Scientist: The starting design is an 85-residue minibinder against a bacterial integrase catalytic domain-containing protein.

Target: MNHFKGKQFQQDVIIVAVGYYLRYNLSYREVQEILYDRGINVSHTMIYRWVQEYGKLLYQIWKKKNKKSFYSWKMDETYIKIKGKWHYLYRAIDADGLTLDIWLRKKRDTQAAYAFLKRLVKQFDEPKVVVTDKAPSITSAFKKLKESAFIKGQNIVPLNT

Starting binder: GGLSKFLKEEKEMIKEYYSTSPKELTEAAFSMIEESKSEKELKADVKSIIAVAKLLGMSKKDMPDFLKNVYAKAKERLAYLRSVQ

Structure prediction before any mutation:
Amino acid sequence: MNHFKGKQFQQDVIIVAVGYYLRYNLSYREVQEILYDRGINVSHTMIYRWVQEYGKLLYQIWKKKNKKSFYSWKMDETYIKIKGKWHYLYRAIDADGLTLDIWLRKKRDTQAAYAFLKRLVKQFDEPKVVVTDKAPSITSAFKKLKESAFIKGQNIVPLNT
Amino acid sequence: GGLSKFLKEEKEMIKEYYSTSPKELTEAAFSMIEESKSEKELKADVKSIIAVAKLLGMSKKDMPDFLKNVYAKAKERLAYLRSVQ
């Protein structure tokens, strides 16, 4: 009875926090800041403790299930406030809705998009299709990657908005 | 407001990584136990495995068989670790 109140909420926070840390190559402080922007006040020390307690097995589960998606990615950019300064949170999502990677950047430009995409391609291989609502900077970044022969080819499709 | 909605949405996106049958969780637990390199580490690993099963909401129906399998695997690993000392 009482053990089911706040318990599900805490378990959900743990899963999200540990998942962000293990999956998206974020520091404990970066995870804290992302969650804080979303109204979740959890210290980076507590996130560290959760990762120590739960992270080893959760990582093994992730490692077995993390098949690369070669067909399509969706690219998402979210604007969040950290310590009074606005940042851009880049997120790549595969066709099944699974988040591939997240990256925080202070600048919204082709260089930021290029770095993020280069990391994605290195980790997950190049996709056949990329869908984005931020097409100009993403399109420029893919063109730069293609010119450098880092990727062979892909189709970029703007989202209908 | 909207905290529960955010967690639900993010959990569903991340849960694809952690959506696990009892069989899959057992296999992952076995992999973790096989990597334990000392009696102390093995003990901590088993404790962590149980904590994760609870975190992921393993049913009361499935928990007894899961624990039986984990403890059996840990006993095998313990015997191995003692044999190579």
């Amino acid at each position: 009875m009482n053990h089911f109140k706040g318990k599900q909420f805490q378990q959900d926070v743990i899963i999200v926090a540990v998942g962000y840390y293990l999956r998206y190559n974020l520091s404990y402080r970066e995870v804290q800041e992302i969650l804080y922007d979303r109204g979740i006040n959890v210290s980076h020390t507590m996130i560290y403790r959760w990762v120590q307690e739960y992270g080893k097995l959760l990582y093994q589960i992730w490692k077995k299930k993390n098949k690369k998606s070669f067909y399509s990615w969706k690219m998402d950019e979210t604007y969040i406030k950290i310590k009074g300064k606005w940042h851009y949170l880049y997120r790549a999502i595969d066709a099944d809705g699974l988040t591939l990677d997240i990256w925080l950047r202070k600048k919204r430009d082709t260089q930021a998009a290029y770095a993020f995409l280069k990391r994605l391609v290195k980790q997950f291989d190049e996709p056949k299709v990329v869908v984005t609502d931020k097409a100009p900077s993403i399109t420029s970044a893919f063109k730069k990657l293609k010119e450098s022969a880092f990727i062979k080819g892909q189709n970029i499709v703007p989202l209908n908005t | 407001g909207g905290l529960s909605k955010f967690l639900k949405e993010e959990k569903e996106m991340i849960k694809e990584y952690y959506s696990t049958s009892p069989k899959e969780l057992t296999e992952a637990a076995f992999s973790m136990i096989e990597e334990s390199k000392s009696e102390k580490e093995l003990k901590a690993d088993v404790k962590s495995i149980i904590a994760v099963a609870k975190l992921l909401g393993m049913s009361k129906k499935d928990m007894p068989d899961f624990l039986k399998n984990v403890y059996a695997k840990a006993k095998e690993r313990l015997a191995y670790l003692r044999s190579v000392q």

How does it sit?

Colleague: Every structure and outcome here is computed, not measured. The binder's opening loop and first helix lie along target Phe9, Val16 and Tyr20. Its second and third helices cover target Tyr54, Leu57, Leu58 and Ile61, with salt bridges to target Lys56.

Scientist: Binder Phe6, in the loop, rests on target Leu35, Arg38 and Ile40, and third-helix Ala51 on target Tyr54. How would you describe the impact of Phe6Val with Ala51Gln?

Colleague: Strongly negative, the predictions say. Val6 only grazes target Arg38, while Gln51 still meets target Tyr54. Losing the ring's packing is a plausible cause, though the edits aren't separated.

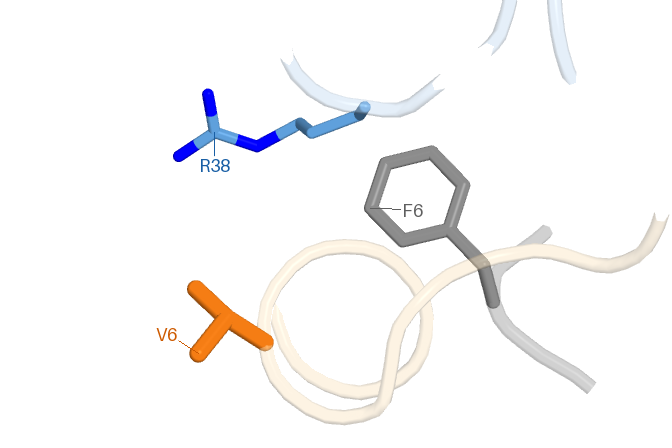
Phe6Val near target Arg38, with the old binder laid onto the new pose, the old side chain gray, the new orange and the target blue. In every panel, a dashed line is a polar contact in that particular model; the text follows the consensus of the predictions, so the two can differ.

Scientist: Second-helix Met32 touches target Lys56 and Leu57, Glu35 hydrogen-bonds to target Gln60, and third-helix Glu41 pairs with target Lys56. Explain what Met32Tyr, Glu35Tyr and Glu41Asp do to binding.

Colleague: They greatly impair predicted binding. Tyr32 keeps its neighbours, but Tyr35 and Asp41 make no lasting contact, and binder Asp45 also loses its bridge to target Lys56. Those lost polar links may explain it.

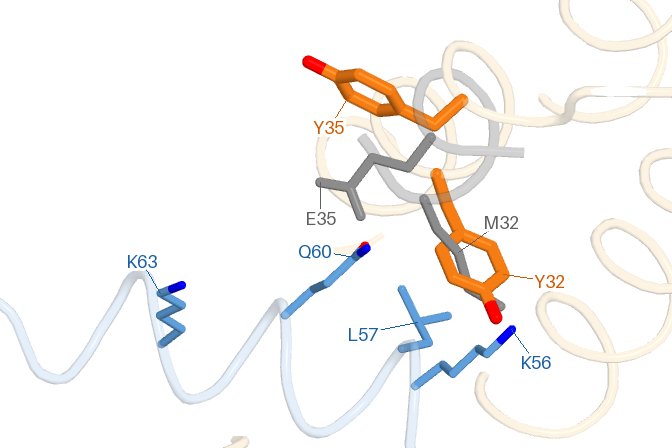
Met32Tyr and Glu35Tyr beside target Lys56, Leu57, Gln60 and Lys63.

Scientist: In the first helix, Met13 touches target Thr99, while Tyr17 meets target Trp62 and Leu98 and hydrogen-bonds to target Arg23 and the Thr99 backbone. Second-helix Leu25 touches target Leu57 and Ile61. Would Met13Gly, Tyr17Ile and Leu25Met be a gain or a loss?

Colleague: A predicted gain, making this variant the current lead. The pose shifts: Ile17 settles against target Ile15, Leu58, Ile61 and Trp62, Gly13 skims target Leu98, and Met25 keeps target Ile61. Reaching that hydrophobic patch may help, but no single edit can take the credit.

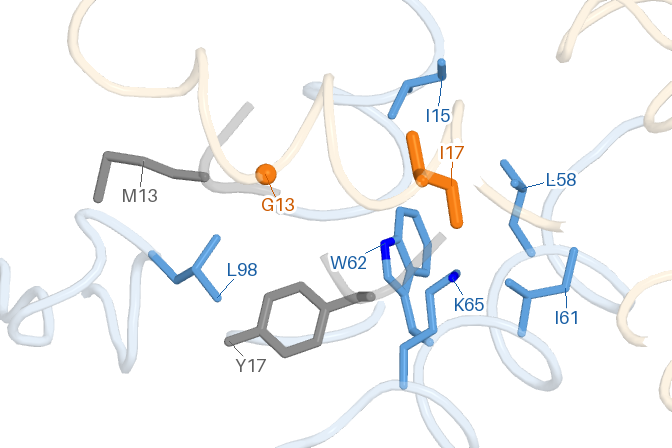
Tyr17Ile and Met13Gly with target Ile15, Leu58, Ile61, Trp62 and Leu98, the old binder laid onto the new pose.

Scientist: Binder Gly13 has only that glancing contact, and Tyr18 now touches target Ile15 and hydrogen-bonds to target Gln8 and Asp12. Is the interaction likely to be reinforced by Gly13Met with Tyr18Arg?

Colleague: Yes, reinforced in the predictions, and both edits join the current lead. The restored Met13 lies against target Gly19, Tyr24 and Trp62. Arg18 keeps target Ile15 and forms a salt bridge with target Asp12. Added packing and charge pairing could each contribute.

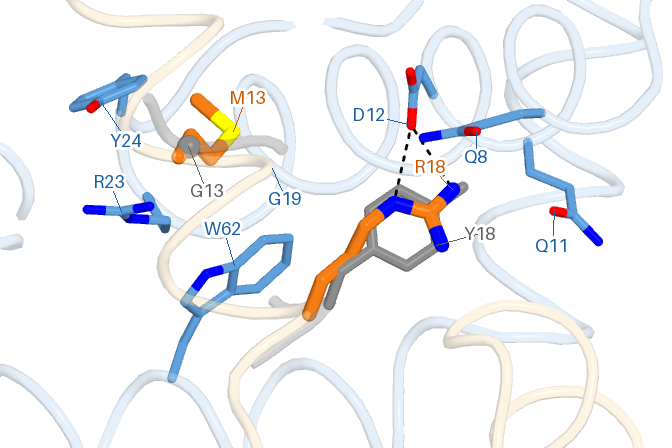
Tyr18Arg and Gly13Met among target Gln8, Asp12, Gly19, Tyr24 and Trp62.

Scientist: Second-helix Ser31 has no stable contact at this point. What is the impact of Ser31Asp?

Colleague: Negligible, as modelled, so serine stays. Asp31 gains a salt bridge to target Lys64, but the attraction perhaps only repays the cost of stripping water from both charges.

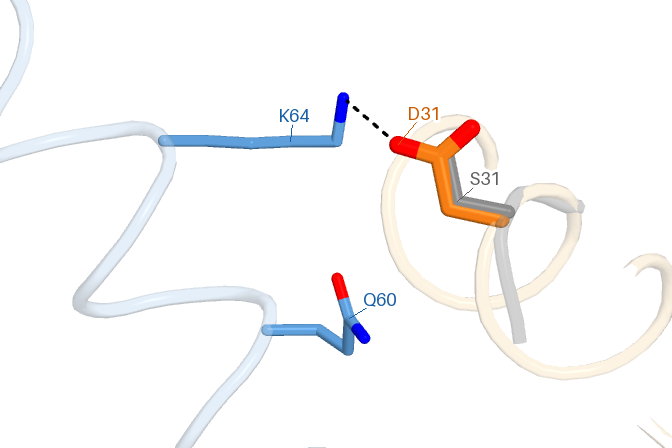
Ser31Asp near target Gln60 and Lys64, the old binder laid onto the new pose.

Scientist: Leu7, in the binder's loop, leans on target Arg38. Explain what Leu7Trp does.

Colleague: It leaves predicted binding about the same and isn't kept. Trp7 leans on the same arginine, so the larger ring apparently finds little more to grip.

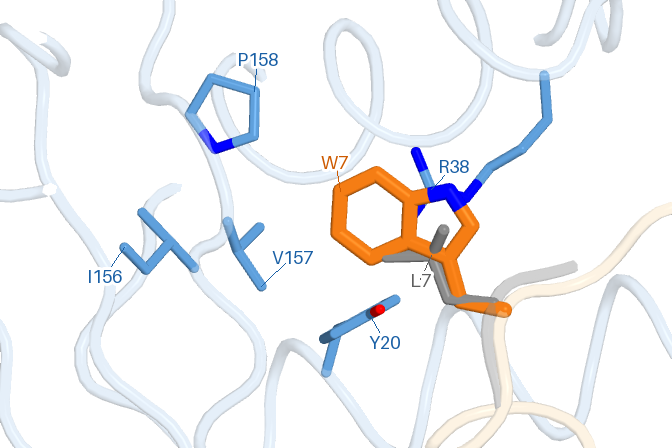
Leu7Trp with target Tyr20, Arg38, Ile156, Val157 and Pro158.

Scientist: Binder Ile14, in the first helix, touches target Asp12 and Val16, Glu41 bridges to target Lys56, and Ala51 meets target Glu53 and Tyr54. Would Ile14Val, Glu41Asp and Ala51Val be a gain or a loss?

Colleague: A predicted loss. Val14 trades target Val16 for Ile15, Val51 keeps its partners, and Asp41 loses the bridge. Aspartate, one carbon shorter, may not reach the lysine, although either valine could also matter.

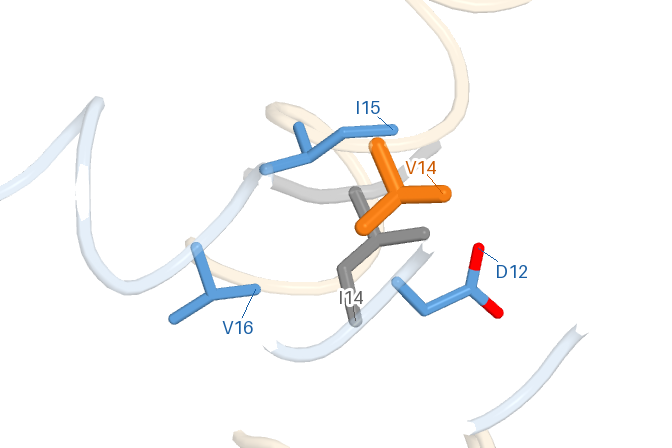
Ile14Val beside target Asp12, Ile15 and Val16.

Scientist: Binder Ile17 sits against target Ile15, Leu58, Ile61 and Trp62. Is Ile17Tyr likely to reinforce the interaction?

Colleague: Yes, it is predicted to, and this becomes the current lead. Tyr17 keeps the first three contacts and hydrogen-bonds to the backbone of target Leu58. The starting residue is back, but in the shifted pose it seems to combine hydrophobic packing with a polar anchor.

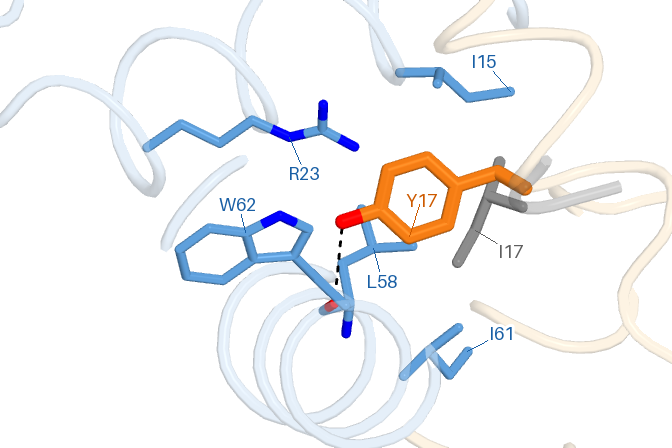
Ile17Tyr among target Ile15, Arg23, Leu58, Ile61 and Trp62.

Scientist: Binder Met13 now touches target Gly19 and Arg23. Second-helix Ala28 meets target Gln60, Ile61 and Lys64, and third-helix Leu55 covers target Gln11, Ile14, Ile15 and Tyr54. How would you describe the impact of Met13Gln, Ala28Glu and Leu55Gly?

Colleague: Very negative in the predictions, with no reliable placement of the binder and so no new contacts to read. Glycine removes a well-packed side chain and may loosen the helix, while glutamate may crowd the space alanine occupies.

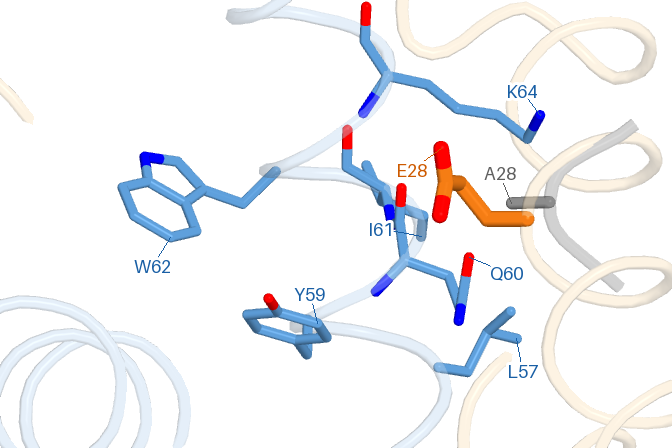
Ala28Glu laid onto the earlier pose, near target Leu57, Gln60, Ile61 and Lys64.

Scientist: Gly2 in the binder's loop brushes target Phe9, Tyr17 holds the target's Leu58 backbone, and Arg18 pairs with target Asp12. Explain what Gly2Met, Tyr17Met and Arg18Gln do.

Colleague: They impair modelled binding. Met2 gains target Gln8 and Phe9, and Met17 touches target Ile15, Ile61 and Trp62 but lacks the backbone bond. Gln18 replaces the salt bridge with a hydrogen bond. The weaker polar links plausibly outweigh the extra packing.

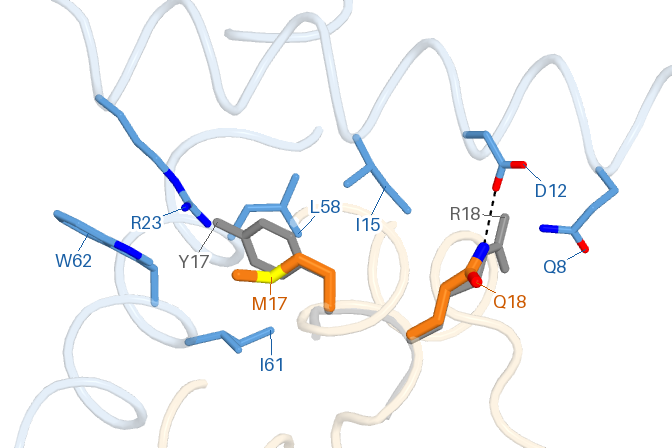
Tyr17Met and Arg18Gln with target Asp12, Ile15, Leu58, Ile61 and Trp62, the old binder laid onto the new pose.

Scientist: Besides those polar links, binder Tyr17 and Arg18 both touch target Ile15, and third-helix Ile49 rests on target Leu57. Would Tyr17Arg, Arg18Lys and Ile49Leu be a gain or a loss?

Colleague: A large predicted loss, with no trustworthy pose. Putting arginine's charge into a hydrophobic patch is the likeliest problem, though the two milder edits aren't cleared.

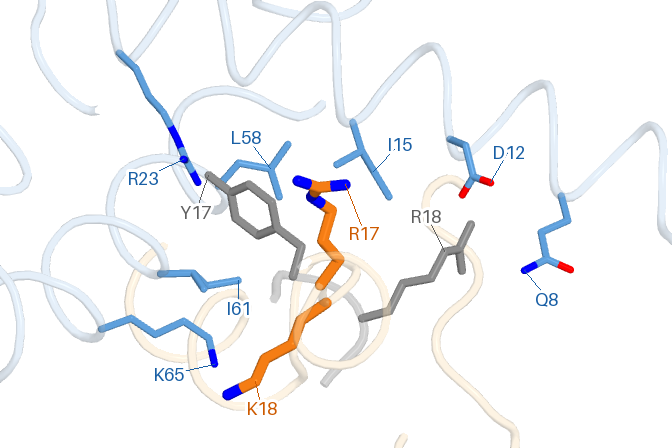
Tyr17Arg and Arg18Lys laid onto the earlier pose, near target Asp12, Ile15, Leu58 and Ile61.

Scientist: Starting again from binder Tyr17 in its patch and Ile49 on target Leu57, is the interaction likely to be reinforced by Tyr17Arg with Ile49Trp?

Colleague: No, it is predicted to be badly undermined, and the placement is again uncertain. Suspicion of the shared Arg17 grows, but both variants also alter binder position 49, where tryptophan may be too bulky.

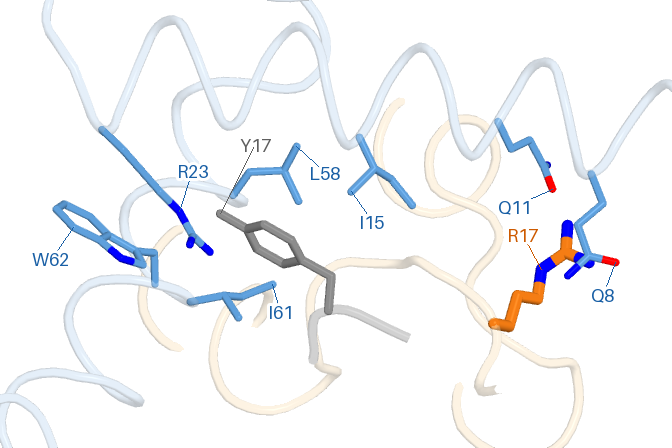
Tyr17Arg laid onto the earlier pose, among target Ile15, Arg23, Leu58, Ile61 and Trp62.

Scientist: Binder Phe6 now nestles among target Phe9, Asp12, Val13, Val16 and Ile40, while first-helix Ser19 just reaches target Lys65. What impact do Phe6Glu and Ser19Glu have?

Colleague: Negative, by the predictions. Glu6 only skims target Tyr20 and Arg38, and Glu19 stays as marginal as the serine. As with valine, the loop probably misses the ring's broad nonpolar surface.

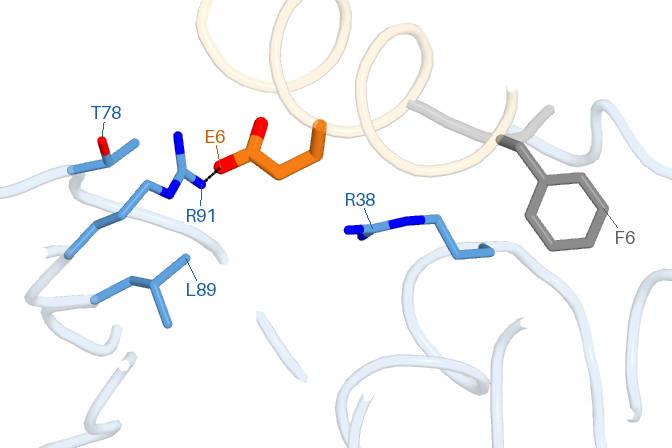
Phe6Glu with target Arg38, Thr78, Leu89 and Arg91, the old binder laid onto the new pose.

Scientist: First-helix Glu10 touches target Val16, hydrogen-bonds to target Tyr20 and bridges to target Arg38. Binder Arg18 and Glu41 pair with target Asp12 and Lys56, respectively. Explain what Glu10Gln, Arg18Glu and Glu41Asp do.

Colleague: They weaken predicted binding. Gln10 hydrogen-bonds to target Arg38, Glu18 bonds to target Gln8 but puts its negative charge near target Asp12, and Asp41 loses steady contact. Three salt bridges disappear together, so the cost may be shared.

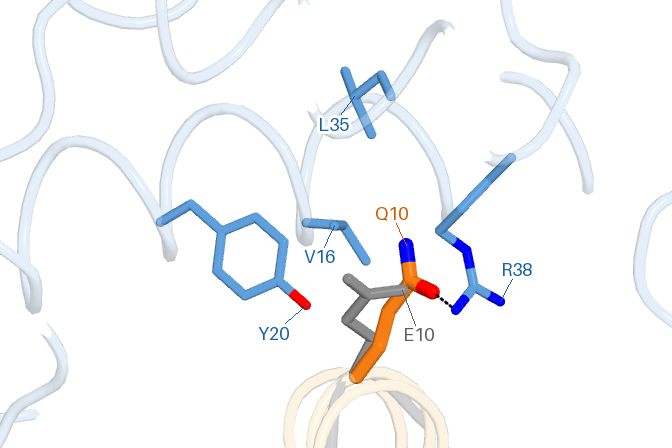
Glu10Gln with target Val16, Tyr20, Leu35 and Arg38, the old binder laid onto the new pose.

Scientist: Binder Glu10 has those same partners, Ile14 lies on target Asp12, Ile15 and Val16, and Glu35 grazes target Gln60. Would Glu10Val, Ile14Arg and Glu35Tyr be a gain or a loss?

Colleague: A heavy loss, as computed. Val10 retains only target Val16, Arg14 bridges to target Asp12 but leaves the nonpolar pair, and Tyr35 finds no stable partner. Binder Phe6 also loses much of its patch. The new bridge seemingly can't replace so much.

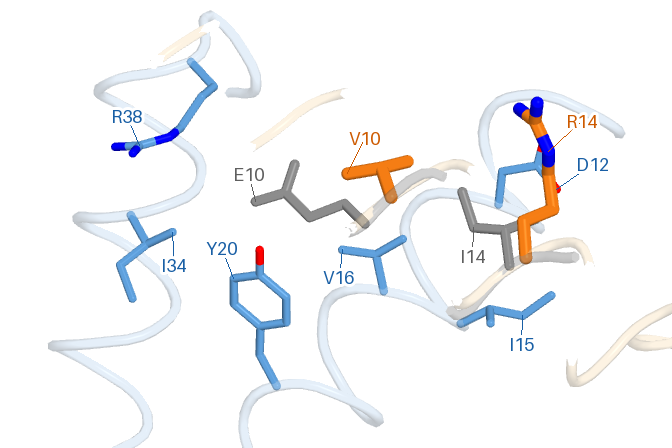
Glu10Val and Ile14Arg beside target Asp12, Ile15, Val16, Tyr20 and Arg38.

Scientist: Second-helix Ala29 makes only faint contact with target Leu57. Is Ala29Glu likely to reinforce the interaction?

Colleague: No, this edit alone severely undermines predicted binding. Without a dependable pose, contacts can't explain it. A longer, charged side chain might fit poorly beside that leucine or disturb the binder's own helix packing.

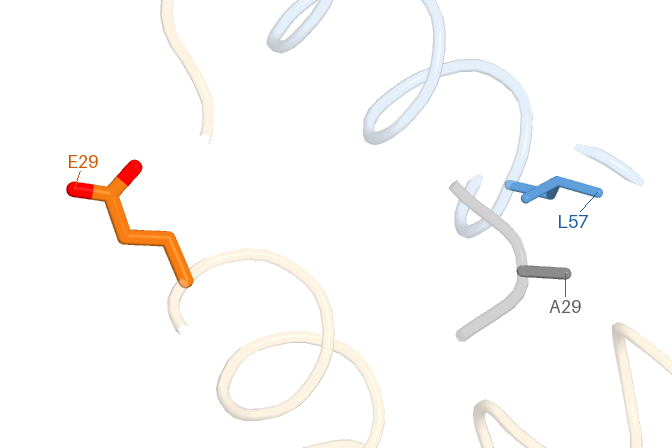
Ala29Glu laid onto the earlier pose, beside target Leu57.

Scientist: Which design comes out best overall?

Colleague: The current lead, from the Ile17Tyr variant: GGLSKFLKEEKEMIKEYRSTSPKEMTEAAFSMIEESKSEKELKADVKSIIAVAKLLGMSKKDMPDFLKNVYAKAKERLAYLRSVQ

It is predicted to bind far better than the start, with a confidently modelled interface. Because binder Met13 and Tyr17 both return, only Tyr18Arg and Leu25Met distinguish it, yet both restored residues have different contacts.

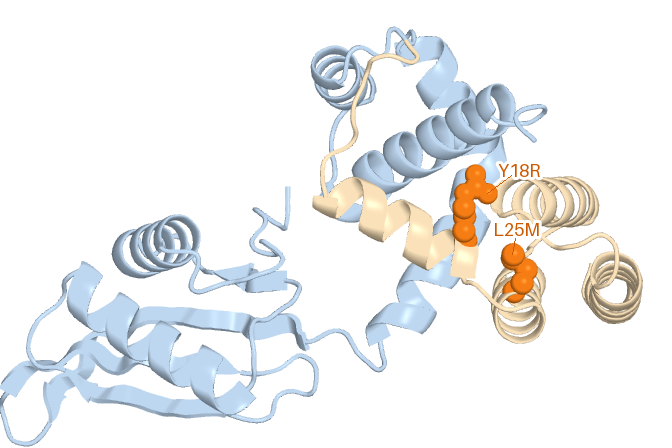
The whole final complex, with the target pale blue, the binder pale orange and the side chains changed by Tyr18Arg and Leu25Met as orange spheres.

Scientist: So what does this target want from a binder?

Colleague: The predictions favor a hydrophobic face edged by matched charges. They favor an aromatic ring at binder position 6 against target Phe9, Val13 and Val16, and nonpolar side chains at binder positions 13 and 14. Tyrosine at 17, packing and bonding to the target's Leu58 backbone, has the clearest support, from a single edit. Binder Met32, Ile49, Val52, Leu55 and Leu56 extend that face over target Tyr54, Leu57 and Leu58.

Around it, they favor binder Glu10 facing target Arg38, Arg18 facing target Asp12, and Glu41 and Asp45 facing target Lys56, though that evidence comes from contacts and combined edits. Extra bulk at binder position 7 or another salt bridge at 31 adds little. The predictions favor keeping alanine at 29, and probably at 28, and disfavor variants that shorten Glu41, strip away Leu55 or put charges at binder positions 6, 14 or 17.